The target is a copper chaperone from Paenibacillus.

Target sequence: MNDIKVSVGNLCACKEAAIRNAFAGRGALAAINVQEGMIYISYDSRLIYFVEMLEMIEEQGCSVKKLIK

Starting nanobody, numbered sequentially along the chain: QVQLVESGGGLVQAGGSLTLSCVASGRTFSILLAGWFRQAPGKEREFVAAILTIDDSTNYADSVKGRFTISRDDAKNTVYLQMNSLKPEETAVYYCAAYLASESDYAEESNLYWGQGTQVTVSS

All structures and effects on binding described here were computed, and none was measured in the laboratory.

## Trial 1: Asp55Gly and Tyr106Ile

Asp55Gly in CDR2 and Tyr106Ile in CDR3 together made predicted binding much weaker than that of the starting nanobody, which remained the parent sequence. Asp55 had rested against target Lys69, whereas glycine had no lasting partner. Tyr106 had lain against target Asn10, while isoleucine only grazed target Ser63. The nearby CDR3 backbone also lost hydrogen bonds to target Asn10 and Lys65, so both loops may have loosened.

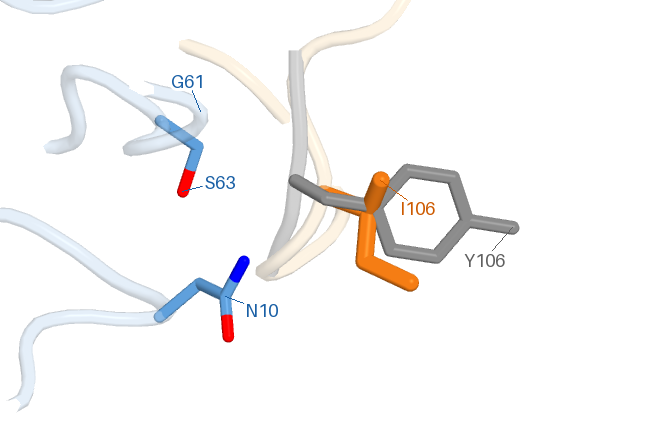
Tyr106Ile, with the old side chain in gray, the new one in orange, and target Asn10, Gly61 and Ser63 in blue. Each close-up shows one of several predicted models, with close polar atoms joined by dashes; a bond that most other predictions lack is treated as absent in the text.

## Trial 2: Ile54Arg

Predicted affinity decreased sharply with Ile54Arg in CDR2. Isoleucine had nestled against Leu67, Ile68 and Lys69 at the target's C-terminus. The variant could not be placed reliably, but a long, positively charged side chain probably suits neither the nonpolar pair nor the lysine.

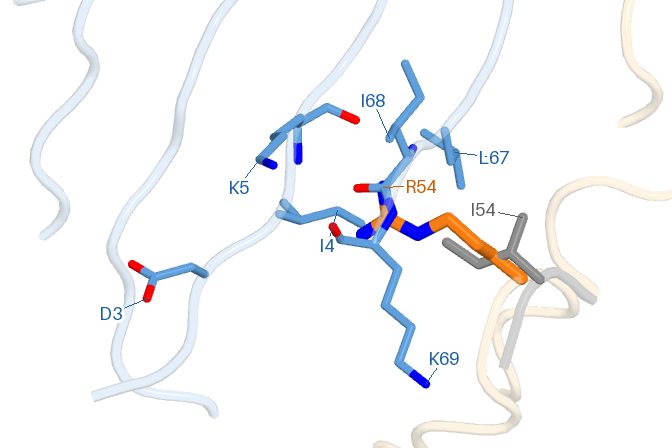
Ile54Arg laid onto the parent pose, near target Leu67, Ile68 and Lys69.

## Trial 3: Ser57Ala and Asn111Gln

The pairing of Ser57Ala in CDR2 with Asn111Gln in CDR3 was predicted to improve binding, and both entered the parent sequence. Alanine kept serine's contact with target Phe50, and shedding a hydroxyl beside that aromatic ring may have been favorable. Asn111 had hydrogen-bonded to target Glu58, which glutamine merely brushed, and the backbone of binder Ser104 lost its bond to target Lys65. With no new contact, this trial did not show which replacement helped.

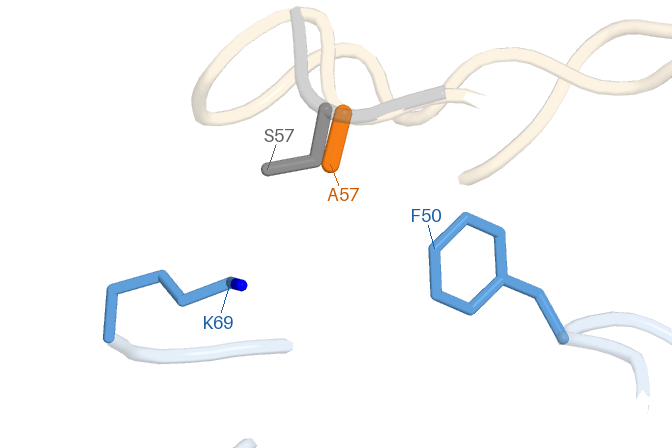
Ser57Ala with target Phe50 and Lys69.

## Trial 4: Asn59Trp

With Asn59Trp in CDR2, the nanobody was predicted to bind far worse. Asparagine had fitted against target Tyr49 and Phe50 while hydrogen-bonding to the backbone of the latter. No dependable model of the new complex emerged. A bulky indole presumably could not reproduce the close approach of a small amide to the main chain.

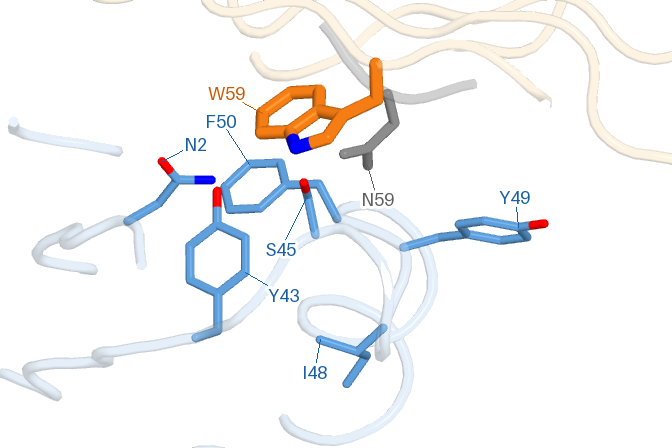
Asn59Trp with target Tyr43, Tyr49 and Phe50.

## Trial 5: Phe29Glu and Glu103Asp

Predicted affinity increased when Phe29Glu in CDR1 was combined with Glu103Asp in CDR3, and both were carried forward. Neither position touched the target consistently before or after, so the contacts did not explain the gain. An indirect effect on loop shape or overall charge was possible.

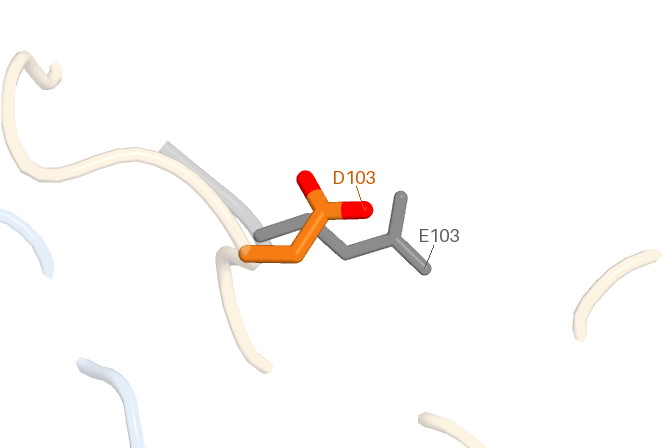
Glu103Asp, with no target residue close enough to draw.

## Trial 6: Ser102His

Ser102His in CDR3 was predicted to impair binding. Histidine preserved serine's main-chain hydrogen bond with Val64 in a target strand and added packing against the adjacent Ser63. However, binder Tyr99 lost contact with target Val64, and binder Asp105 lost its backbone bond with target Asn10. Accommodating the larger ring may have shifted the rest of the loop.

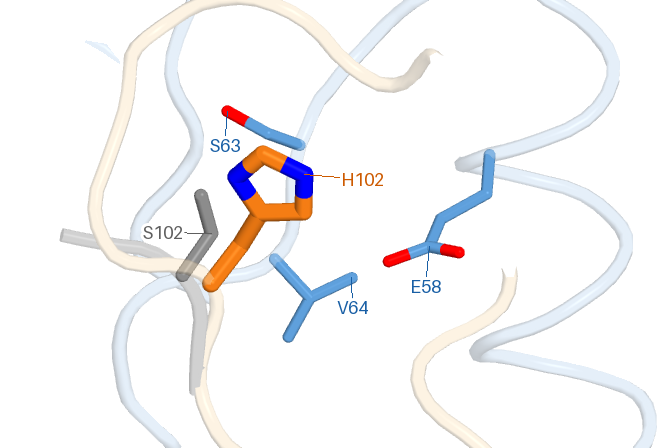
Ser102His with target Glu58, Ser63 and Val64.

## Trial 7: Asn59Tyr and Tyr99Trp

Combining Asn59Tyr in CDR2 and Tyr99Trp in CDR3 caused a large decrease in predicted affinity. Tyr59 still met target Phe50 and hydrogen-bonded to target Tyr43, but it lacked asparagine's bond to the Phe50 backbone and its contact with target Tyr49. Binder Ala57 also came away from Phe50. Trp99 stayed on target Leu54 while trading the strand residue Val64 for Glu55 and Glu58. Either enlargement could have spoiled the fit.

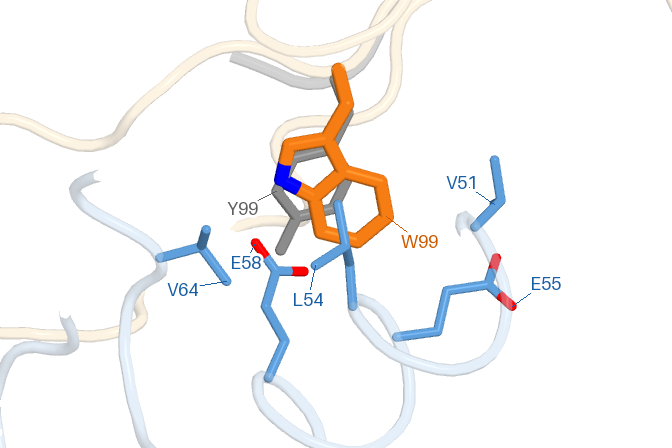
Tyr99Trp with target Leu54, Glu55, Glu58 and Val64.

## Trial 8: Asp55Thr and Ser110Leu

Asp55Thr in CDR2, made alongside Ser110Leu in CDR3, was predicted to impair binding severely. In the parent sequence, Asp55 formed a salt bridge with target Lys69, and Ser110 lay just within reach of target Glu58. The variant's placement was uncertain. Removing the lysine's charge partner and setting a greasy side chain near a carboxylate were both plausible costs.

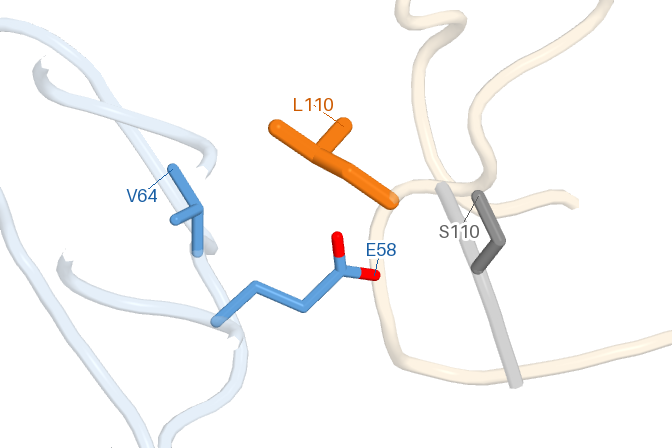
Ser110Leu laid onto the parent pose, near target Glu58 and Val64.

## Trial 9: Leu100Ala

Leu100Ala in CDR3 left predicted binding essentially unchanged and was not kept. Both leucine and alanine only skimmed target Val64, although binder Gln111 gained packing against target Glu58 and Val64. The leucine side chain appeared to contribute little.

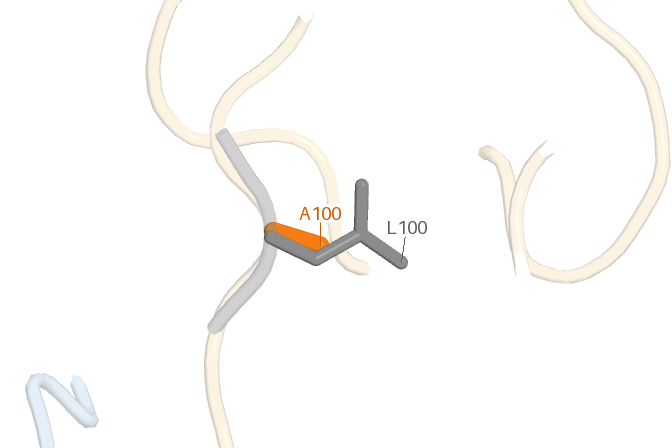
Leu100Ala, with no target residue near enough to be shown.

## Trial 10: Leu112Thr

Predicted affinity was about the same after Leu112Thr in CDR3, so the parent sequence stood. Leucine had made glancing contact with target Val51 and Glu55, and the smaller threonine made none that persisted. Elsewhere, binder Asp105 settled against target Gly9, and binder Gln111 against target Val64. There was probably little packing to lose at this position.

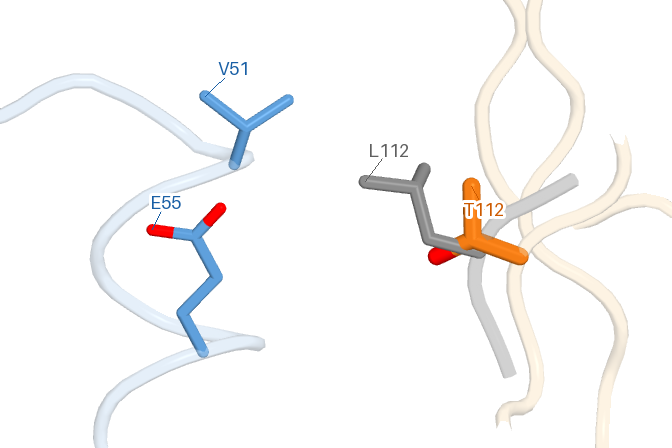
Leu112Thr with target Val51 and Glu55.

## Trial 11: Leu32Asp and Ile54Thr

A variant carrying Leu32Asp in CDR1 and Ile54Thr in CDR2 was predicted to bind much worse. Both original side chains had leaned on target Leu67, with Ile54 also covering target Ile68 and Lys69. No trustworthy pose was obtained. Making both of Leu67's partners more polar probably undermined a hydrophobic cluster, though their separate effects were unknown.

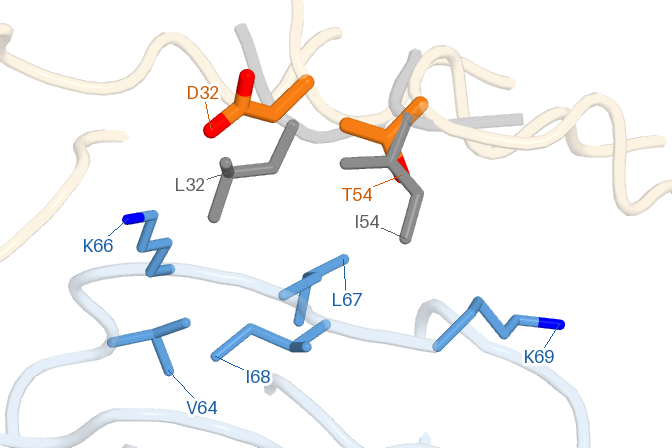
Ile54Thr and Leu32Asp laid onto the parent pose, near target Lys66, Leu67, Ile68 and Lys69.

## Trial 12: Leu100Ile and Ala101Val

Predicted binding was weaker with the adjacent CDR3 replacements Leu100Ile and Ala101Val. Isoleucine lost leucine's faint contact with target Val64, while valine pressed against target Lys65, which alanine had scarcely reached. The backbones of binder Ser102 and Ser104 gained hydrogen bonds to that lysine, and binder Ala107 met target Glu58. These gains did not explain the decline, but consecutive beta-branched residues may have strained the loop.

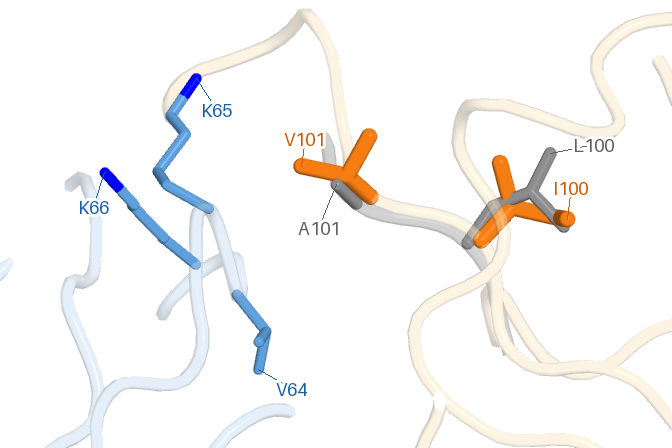
Ala101Val and Leu100Ile with target Val64, Lys65 and Lys66.

## Trial 13: Asp55Glu and Asp105Ser

Asp55Glu in CDR2 and Asp105Ser in CDR3 greatly decreased predicted affinity. Glutamate retained the packing and salt bridge with target Lys69. Serine kept the backbone hydrogen bonds to target Asn10 and Ser63, but could not replace aspartate's salt bridge with target Lys65. That missing charge pair was the likeliest cause, although a cost from the longer glutamate could not be excluded.

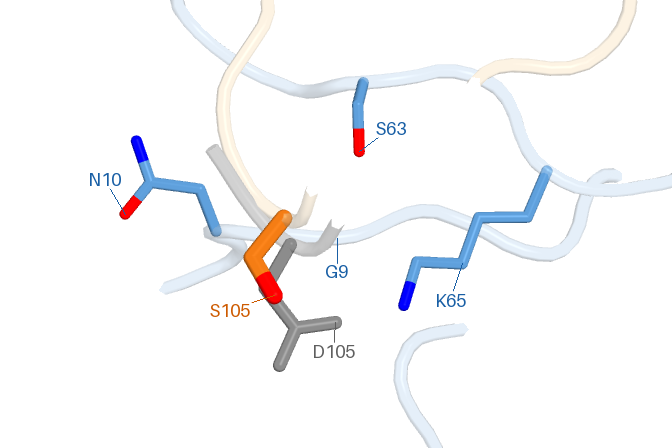
Asp105Ser with target Gly9, Asn10, Ser63 and Lys65.

## Trial 14: Gln111Asn

The CDR3 reversion Gln111Asn made no appreciable difference to predicted binding, and glutamine stayed. Asparagine kept the backbone hydrogen bond to target Glu58 and added one from its side chain, while binder Leu52 gained contact with target Leu67. Since either amide served here, Ser57Ala seemed the more likely source of the gain in trial 3.

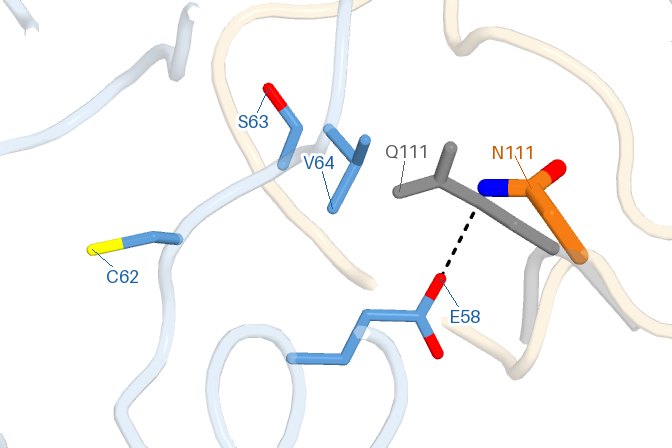
Gln111Asn with target Glu58, Cys62, Ser63 and Val64.

## Trial 15: Ile54Asp

Predicted binding became far weaker with Ile54Asp. Where isoleucine had fitted closely against target Leu67, Ile68 and Lys69, aspartate hardly reached them, and a new contact between binder Ala57 and target Lys69 did not compensate. With both charges now disfavored at this CDR2 position, the important feature appeared to be nonpolar bulk, despite the nearby lysine.

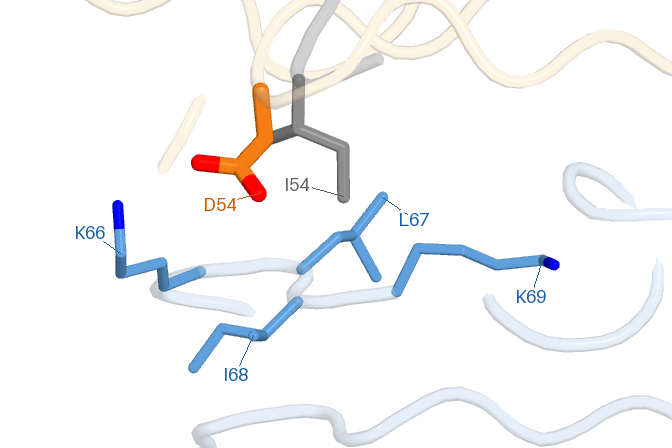
Ile54Asp with target Lys66, Leu67, Ile68 and Lys69.

## Trial 16: Leu32Asp and Asp105Tyr

Together, Leu32Asp in CDR1 and Asp105Tyr in CDR3 were predicted to impair binding greatly. Leu32 had covered target Leu67, while Asp105 had paired with target Lys65 and made backbone bonds to target Asn10 and Ser63. The new complex was too uncertain to read. The replacements probably put a charge on a nonpolar surface while removing one from a site that welcomed it.

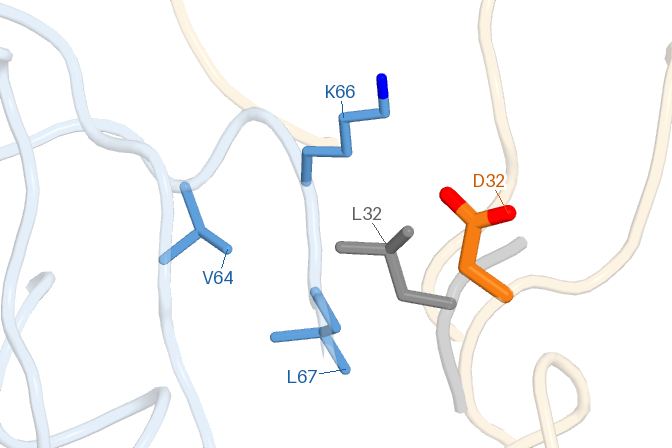
Leu32Asp laid onto the parent pose, near target Val64, Lys66 and Leu67.

## Trial 17: Leu112Trp

The nanobody was predicted to bind better with Leu112Trp, which joined the parent sequence. Leucine had only brushed target Val51 and Glu55, whereas tryptophan packed against Val51 on the target helix. The broad indole probably spanned a gap that leucine and threonine both left open, which would also explain why those two had behaved alike.

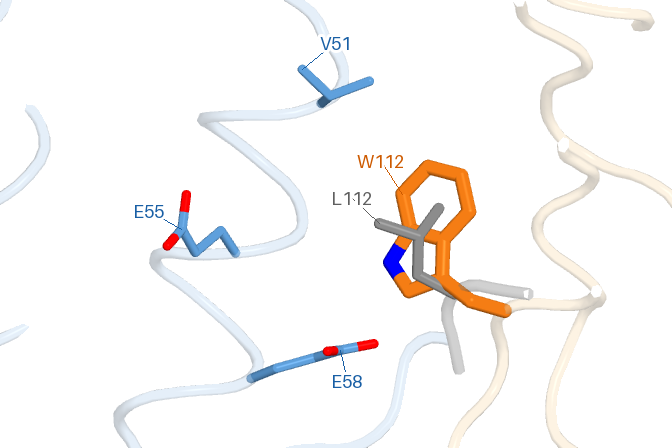
Leu112Trp with target Val51, Glu55 and Glu58.

## Trial 18: Thr58Leu and Asn59Phe

Predicted affinity decreased steeply after Thr58Leu and Asn59Phe in CDR2. Leucine lost threonine's marginal contact with target Phe50. Phenylalanine still lay against that residue, but gave up the hydrogen bond to its backbone and the contact with target Tyr49. Binder Ile54 also withdrew from target Ile68 and Lys69, and binder Ala57 from target Phe50, suggesting a displaced loop. This fitted the earlier results with aromatics at position 59, though Thr58Leu may have contributed.

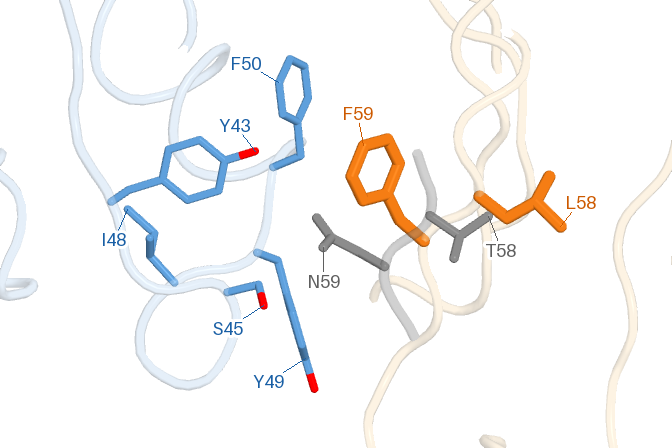
Asn59Phe and Thr58Leu with target Tyr43, Tyr49 and Phe50.

## Trial 19: Leu32Phe and Gln111Ala

Leu32Phe in CDR1 with Gln111Ala in CDR3 gave much weaker predicted binding. On the target, phenylalanine kept leucine's contact with Leu67, left Lys66 and reached Leu54 and Val64. Alanine lost the hydrogen bond that Gln111 now made to the backbone of target Val64, and only grazed target Glu58. Elsewhere CDR3 gained contacts with target Ser63 and Asn10 but left target Gly61. Crowding by the ring, the missing amide, or both could have been responsible.

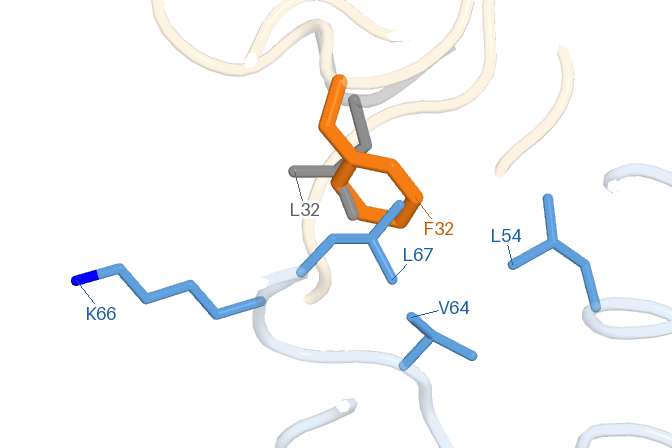
Leu32Phe with target Leu54, Val64, Lys66 and Leu67.

## The resulting design

The best design came from trial 17 and carried Phe29Glu, Ser57Ala, Glu103Asp, Asn111Gln and Leu112Trp. It was predicted to bind far better than the starting nanobody, and its interface was modelled with confidence.

Final sequence: QVQLVESGGGLVQAGGSLTLSCVASGRTESILLAGWFRQAPGKEREFVAAILTIDDATNYADSVKGRFTISRDDAKNTVYLQMNSLKPEETAVYYCAAYLASDSDYAEESQWYWGQGTQVTVSS

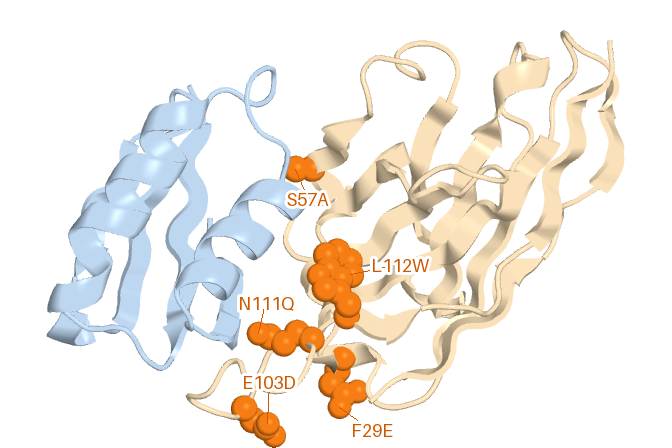
The whole final complex, with the target in pale blue, the binder in pale orange and the side chains that differ from the start as orange spheres.

## What this target wants from a binder

The predictions favored nonpolar cover for two target patches. Around target Tyr49, Phe50 and Val51 lay binder Leu33, Phe47 and Leu52, none of them varied, together with a small Ala57 and a large Trp112. Tryptophan there was the only replacement that increased predicted affinity when made alone. Around target Leu67, the preference was for aliphatic side chains, binder Leu32 and Ile54.

Polar contacts framed these patches. The favored designs kept a compact amide at binder position 59 for the backbone of target Phe50, and aspartates at 55 and 105 for target Lys69 and Lys65. Binder Tyr99 linked target Leu54, Glu58 and Val64, a small Ser102 paired its backbone with the target strand, and either amide served at binder position 111 when the two were compared.

The clearest things to avoid in the binder, on these predictions, were a charge at 54 and a bulky ring at 59 or 102. Paired replacements also argued, less directly, against neutralizing 55 or 105, placing a charge or an aromatic at 32, enlarging 99, trimming 111 to alanine, and putting beta-branched residues at both 100 and 101. Added contacts were generally not favored when they came at the expense of the existing hydrogen bonds to the target's backbone.